# Varying an antibody Fv against ribonuclease VapC

The target is VapC, a ribonuclease from Gammaproteobacteria. Its binding site consists of helices and adjoining loops that mix hydrophobic, polar and charged side chains.

Target sequence: MLDTNIVSYFFRKNETVLAKLNAISLENLCISSITAAELIYGAEKRKNAKLSEMVALFLASMEIYDWNYVVAQRYGKLRAELEKSGNVMGNLDLMIAAHALSQNCILVTNDNAFQMIQNLNIENWTLMK

Starting Fv: VH: EVQLQQSGAELVKPGASVKLSCTASGFTVVLFYIHWVKQRPEQGLEWIGRIYALEGDIKYDPKFQGKATITADTSSNSAYLQLSSLTSEDTAVYYCSRSLFRTPLRYWGQGTLVTVSA VL: DIQMTQSPSSLSASLGGKVTITCKASQDVSKYLAWYQHKPGKGPRLLIHYASTLEPGIPSRFSGSGSGRDYSFSISNLEPEDIATYYCLQTYSPPTFGGGTKLEIK

The two are predicted to dock like this:
Amino acid sequence: MLDTNIVSYFFRKNETVLAKLNAISLENLCISSITAAELIYGAEKRKNAKLSEMVALFLASMEIYDWNYVVAQRYGKLRAELEKSGNVMGNLDLMIAAHALSQNCILVTNDNAFQMIQNLNIENWTLMK
Amino acid sequence: EVQLQQSGAELVKPGASVKLSCTASGFTVVLFYIHWVKQRPEQGLEWIGRIYALEGDIKYDPKFQGKATITADTSSNSAYLQLSSLTSEDTAVYYCSRSLFRTPLRYWGQGTLVTVSA
Amino acid sequence: DIQMTQSPSSLSASLGGKVTITCKASQDVSKYLAWYQHKPGKGPRLLIHYASTLEPGIPSRFSGSGSGRDYSFSISNLEPEDIATYYCLQTYSPPTFGGGTKLEIK
């Protein structure tokens, strides 16, 4: 499951993200509907026809999982657990983390904050190996 | 499971056109560079061009400008190579391959033999 | 447009021996250079990328080196399965292949 930052690195042709993506032989790529919403918002905000077309093509090419009630149940438990520990994470990031956990997906992100989430599998494609 | 499946062999007459297909499985063709490569036994491997459908970016080697037309179709998850005004010099095996930016052409189709004969 | 000059065009060597193939680019390709094996009736097989990085599943008797404009590829401990034509490819710009090296084992 790709987060929004990794998708942005892909659009900007970051060499390590591109190399990781090109080396994949067995993985199905997916995103949360939350990530889809952020990408659509970014395109609408800029009002650039080429960017909007590229985002639309990208989203049509991806498996997008709906953020649903089952994910909401996991999110609520996760948020309460983190707040009890005194940990703070942005609401959208936490929604994406809960979604990756619910789908048994590897979360691809460059944000170290996700490491605080127990049992979340994380890969950072902006790093060399 | 990343695979590129190419269309079958073609026998065509000089002056005609032919359209070759390359269908992707295990990935979405739009997100990658899809290249076409010509192979003649005596001439080795020649890069024809590539398409990056996400950005609408198509590039050709100058030798193939006007000869080759590369397209992609998201709904069939396929790329195509059209060769026009065929001559005996166009008799070759044609490969499709996947890369992204400066990464290598790592995954290849099985090749399509095109034979141009009167 | 980057020209790749591959040498030699053909090689004959003994089993268990070592061969070296070179490619010279007309300009700096910054190690965006790959080596391929091509056998009749099969598609090209990637052996080495980024000048020296061995692909998964490729035996360690294959090796590559170089930088800038000058690149080398070697096969040590030659086996009968190594009979093929070998190509370099630069991917720094629109890709261009070297002319190929046909390897025979005597």

Residues are numbered sequentially along each chain, not by an antibody scheme. All structures and outcomes here are computed predictions, untested by experiment.

At the start, the first two heavy-chain loops cover a hydrophobic patch around target F10, M54, L57 and F58, while CDR-H3 lies along target E15 to A23. Each variant is compared with the parent sequence, the best design up to that point.

## Heavy-chain E55→M and F101→S

These replacements send predicted binding sharply downward. In the parent sequence, heavy-chain E55 forms a salt bridge with target K13 and touches target M54, while heavy-chain F101 rests against target L18. The variant cannot be placed reliably, perhaps because it gives up both a charge and an aromatic ring.

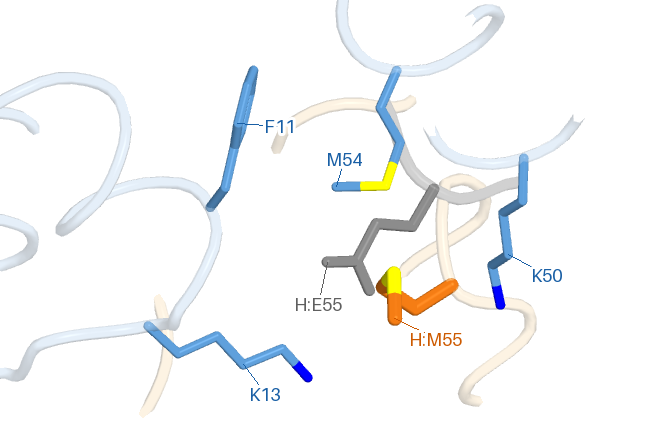
Heavy-chain E55→M, with the old side chain gray, the new one orange, and target F11, K13, K50 and M54 blue. Here and below, any dashes link polar atoms that lie close in one sampled model; the text follows the consensus of the predictions, so the two can differ.

## Heavy-chain E55→A and F101→L

This interface is likely worse than that of the parent sequence. Leucine keeps heavy-chain position 101 hydrophobic, but alanine cannot pair with target K13. No dependable bound arrangement emerges, so the missing salt bridge is only a suspected cause.

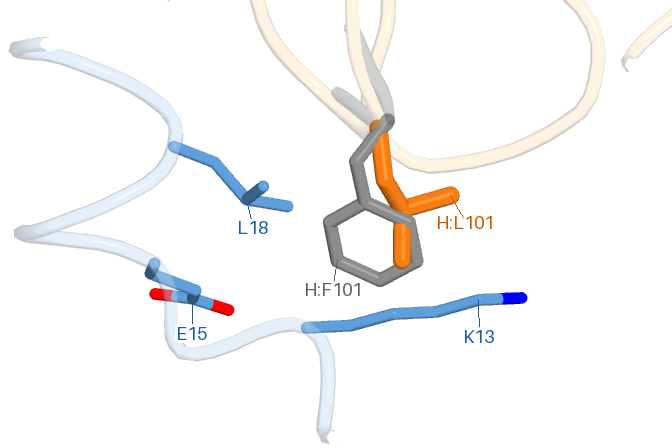
Heavy-chain F101→L beside target K13, E15 and L18.

## Heavy-chain F101→K and T103→H

With these in place, predicted binding falls steeply. Heavy-chain T103 sits against target A19 and hydrogen-bonds to target N22. Histidine may be too bulky there, and lysine may be repelled by target K13, though the variant's placement is uncertain.

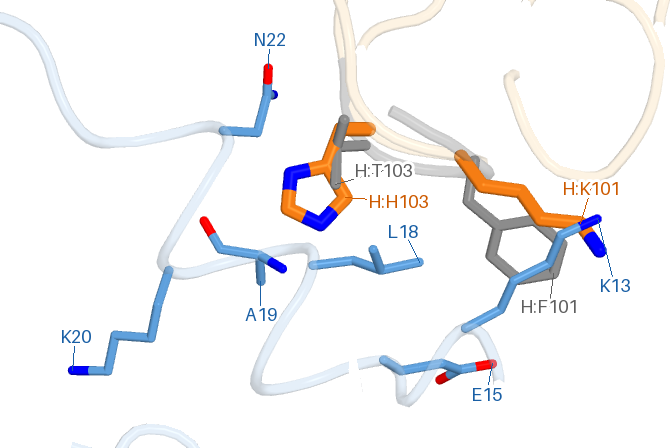
Heavy-chain F101→K and T103→H, overlaid on the parent's pose, near target K13, L18, A19 and N22.

## Heavy-chain F101→Y and light-chain Y32→N

Following these replacements, the Fv is predicted to bind much more strongly. The heavy-chain ring trades target L18 for target K13, where tyrosine's polar tip may be better suited. Light-chain N32 gives up the hydrogen bond to target E15.

Elsewhere, heavy-chain T103 takes up contact with target L18, heavy-chain Y107 gains hydrogen bonds to the target backbone at I24 and S25, and heavy-chain L31 leaves target F10. A better seating of CDR-H3 may explain the gain, though neither replacement is tested alone. Both enter the parent sequence.

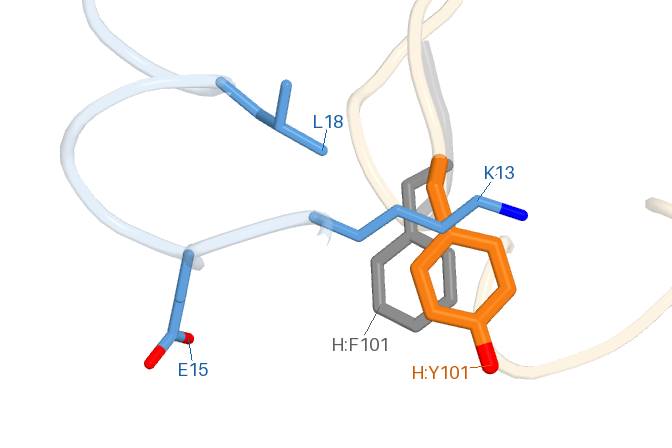
Heavy-chain F101→Y beside target K13, E15 and L18.

## Heavy-chain L54→I and R98→D

Predicted binding moves far downward. Heavy-chain L54 touches target F10, F11, M54, L57 and F58, whereas isoleucine, which branches nearer the backbone, keeps only target M54 and F58. The short aspartate loses the hydrogen bond from heavy-chain R98 to the backbone of target N22. Either loss could matter.

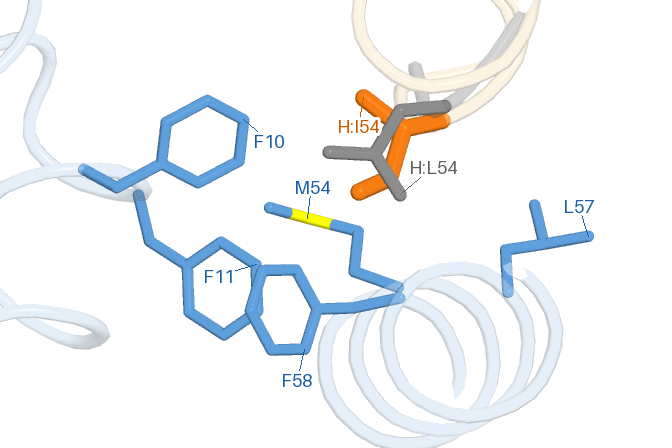
Heavy-chain L54→I among target F10, F11, M54, L57 and F58.

## Heavy-chain V30→Y and S99→A

The modelled interface is worse than the parent's. In CDR-H1, tyrosine lies against target L57 and S61, which valine only grazes, and bonds to the target L57 backbone. Heavy-chain position 99 stays marginal to target N22. The gains may be outweighed by lost hydrogen bonds from heavy-chain V2 and T28 to target S25 and S61, respectively.

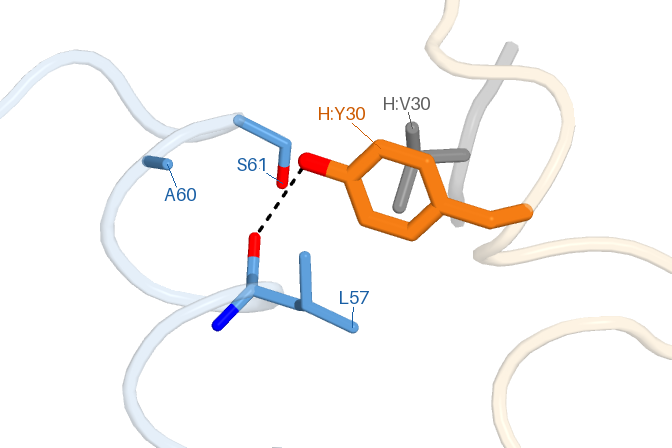
Heavy-chain V30→Y near target L57, A60 and S61.

## Heavy-chain Y33→S and R98→H

With this pair, computed binding drops greatly. Serine loses a faint contact with target K13. Histidine still hydrogen-bonds to target N22, but no longer to its backbone, and heavy-chain V2 and T28 lose their bonds to the target backbone too. Arginine's reach may help hold this arrangement together.

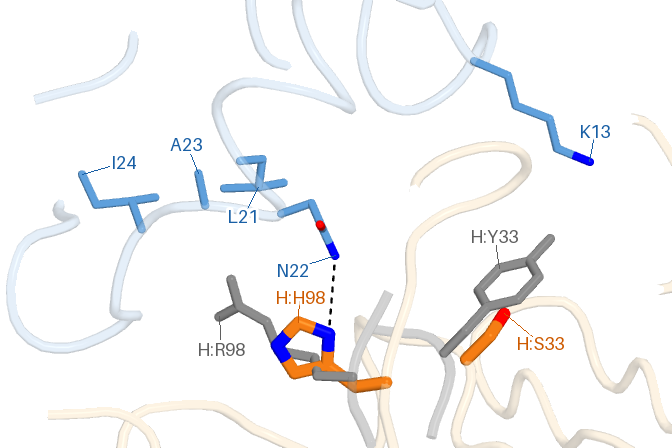
Heavy-chain Y33→S and R98→H with target K13 and L21 to I24.

## Heavy-chain A53→Q and R98→V

This variant is expected to bind more weakly. Glutamine, like alanine, only brushes target L57. Valine has no side-chain donor for the backbone of target N22, and heavy-chain V2 comes away from target S25. Those losses seem the likelier explanation.

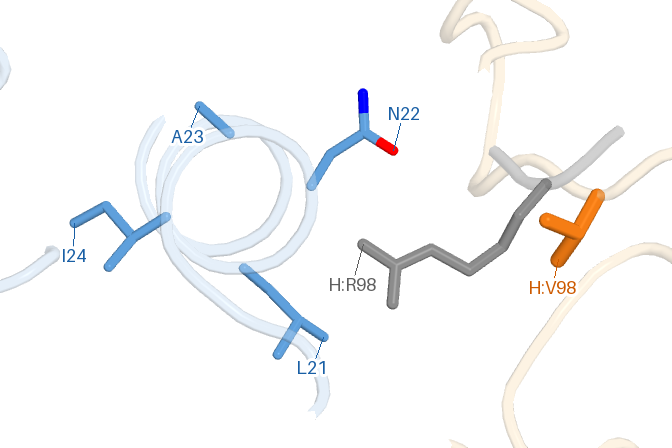
Heavy-chain R98→V facing target L21, N22, A23 and I24.

## Heavy-chain T28→S and Y107→W

Here the predicted direction of binding is upward. In CDR-H1, serine hydrogen-bonds to target S61 in place of threonine's bond to that residue's backbone. In CDR-H3, tryptophan stays against target S25 and swaps bonds to the target backbone at A23 through S25 for one at N22. Its broader ring may fit better, although the contacts do not clearly explain the gain. Both replacements are carried forward.

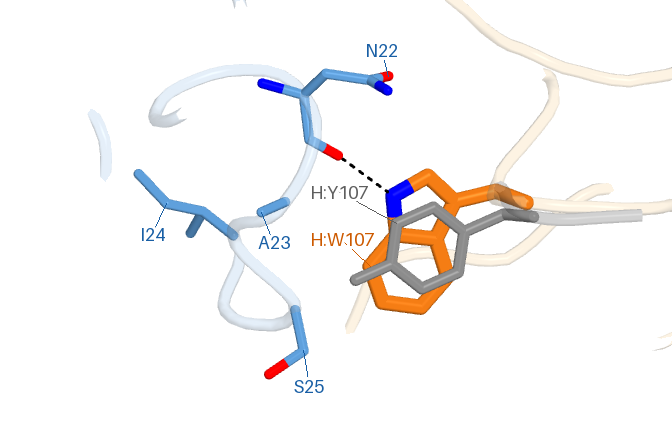
Heavy-chain Y107→W along target N22, A23, I24 and S25.

## Heavy-chain A53→L and light-chain N32→K

With these in place, predicted binding rises. Light-chain N32 has no stable partner on the target, but the longer, positive lysine forms a salt bridge with target E15. Heavy-chain L53 remains at the fringe of target L57. The charge pair is the plausible cause, though it is not isolated. Both replacements join the parent sequence.

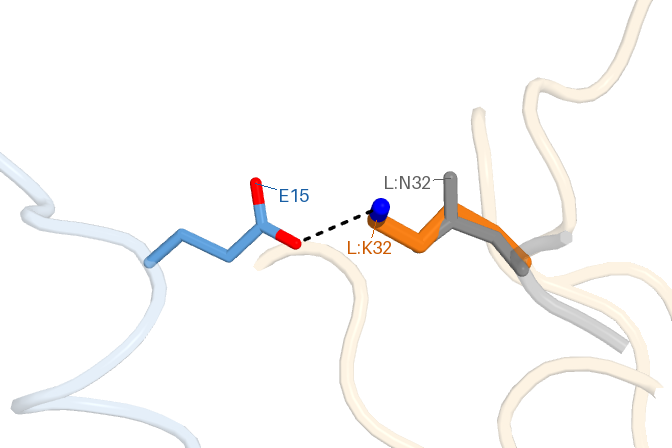
Light-chain N32→K opposite target E15.

## Heavy-chain V30→K and R106→T

After these replacements, the Fv is predicted to bind far more weakly. Heavy-chain V30 skims target L57 and S61, and heavy-chain R106 leans on target A23. A charge beside leucine or a shortened side chain could hurt, but the modelled complex is too uncertain to tell.

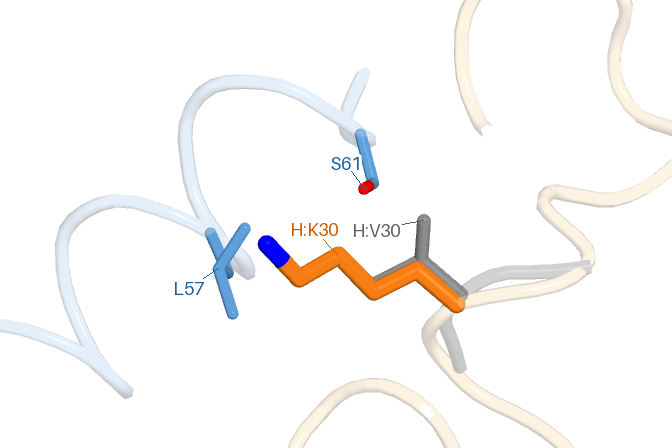
Heavy-chain V30→K, overlaid on the parent's pose, near target L57 and S61.

## Heavy-chain R98→F and light-chain Y50→K

Computed binding turns steeply downward. Phenylalanine cannot supply arginine's hydrogen bond to the backbone of target N22, and bonds to target S25 and S61 also disappear. Light-chain Y50 only grazes target E15, and lysine finds no lasting contact there. A nearby opposite charge does not guarantee a salt bridge.

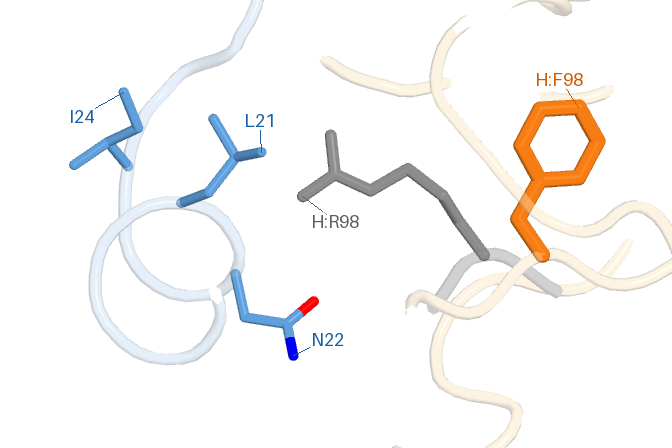
Heavy-chain R98→F near target L21, N22 and I24.

## Heavy-chain S28→I and Y33→R

This interface is likely much worse than that of the parent sequence. Isoleucine lacks the hydroxyl that bonds to target S61. Arginine loses tyrosine's slight contact with target K13, possibly through repulsion. The Fv shifts, and heavy-chain L31 leaves target F58 and S61 for target F10.

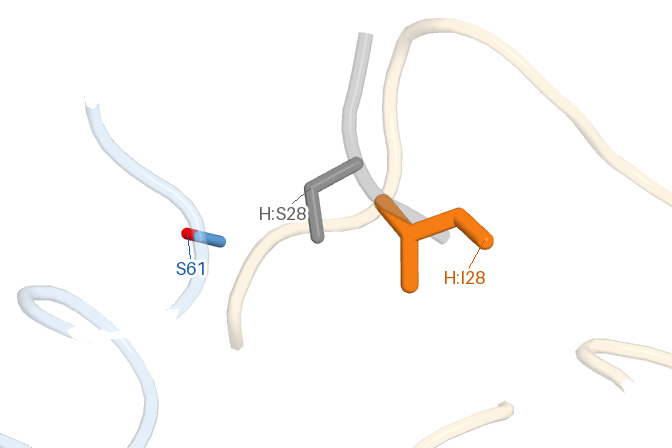
Heavy-chain S28→I beside target S61.

## Heavy-chain S99→K and Y101→V

With these CDR-H3 replacements, predicted binding falls sharply. Lysine adds bulk and charge where serine hardly meets target N22, and valine removes the ring lying against target K13. Either might unsettle the loop, but there is no trustworthy bound structure to inspect.

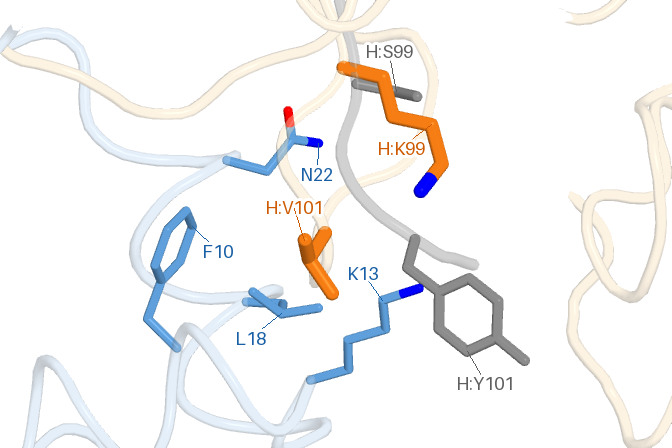
Heavy-chain S99→K and Y101→V, overlaid on the parent's pose, with target F10, K13, L18 and N22.

## Heavy-chain L54→F and L100→F

This variant is expected to bind much more weakly. Both rings keep the leucines' partners, and heavy-chain F100 adds target F10 to L18, L21 and N22. Heavy-chain R102 even gains a salt bridge with target E15. The contacts do not explain the result, though larger, rigid side chains may fit with strain.

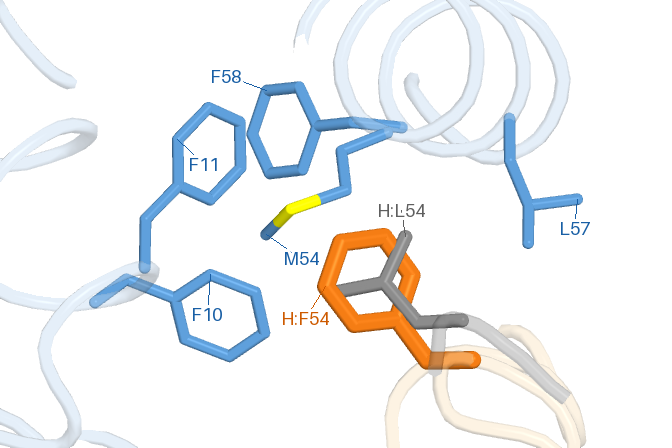
Heavy-chain L54→F among target F10, F11, M54, L57 and F58.

## Heavy-chain Y52→V and Y101→G

Predicted binding heads far downward. Valine loses a glancing contact with target F10. Glycine leaves target K13 without its aromatic partner, scarcely reaches target L18, and may loosen CDR-H3. Heavy-chain S28 also loses its bond to target S61.

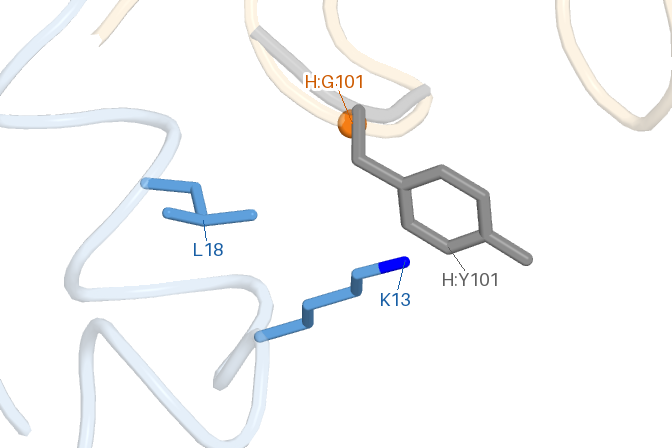
Heavy-chain Y101→G near target K13 and L18.

## The resulting design

The best design carries heavy-chain T28→S, A53→L, F101→Y and Y107→W, plus light-chain Y32→K, reached by way of asparagine. It is predicted to bind far better than the starting Fv, and its interface is modelled with confidence.

Final Fv: VH: EVQLQQSGAELVKPGASVKLSCTASGFSVVLFYIHWVKQRPEQGLEWIGRIYLLEGDIKYDPKFQGKATITADTSSNSAYLQLSSLTSEDTAVYYCSRSLYRTPLRWWGQGTLVTVSA VL: DIQMTQSPSSLSASLGGKVTITCKASQDVSKKLAWYQHKPGKGPRLLIHYASTLEPGIPSRFSGSGSGRDYSFSISNLEPEDIATYYCLQTYSPPTFGGGTKLEIK

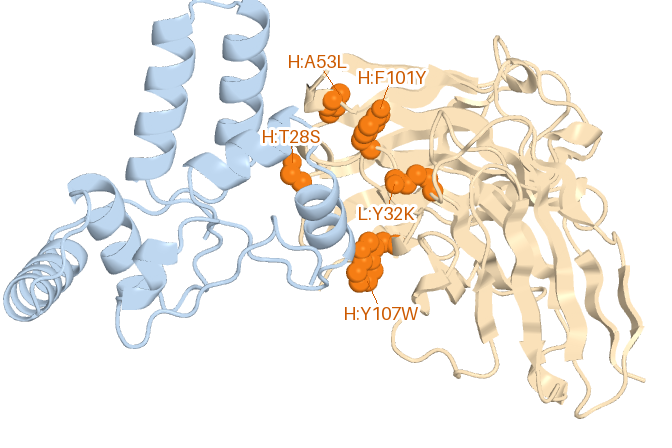
The whole final complex, with the target pale blue, the Fv pale orange and side chains that differ from the start as orange spheres.

## What this target wants from a binder

Because every variant pairs two replacements, preferences at single positions are inferences. The predictions favor leucine at heavy-chain 54, against target F10, F11, M54, L57 and F58, and at heavy-chain 100, against target L18 and L21. Heavy-chain L31 and F32 extend this hydrophobic cover.

Around target N22, they favor hydrogen bonds from heavy-chain R98, T103 and W107, with heavy-chain V2 pairing backbones with target S25 nearby. Target S61 suits a small hydroxyl side chain at heavy-chain 28. Target K13 suits an acid at heavy-chain 55 and tyrosine at heavy-chain 101, while target E15 suits lysine at light-chain 32.

The predictions disfavor variants that replace heavy-chain R98 or E55, strip the ring from heavy-chain 101, enlarge heavy-chain V30, or turn both central leucines into phenylalanine. They tend to favor preserving hydrogen bonds to the target backbone over simply adding contacts.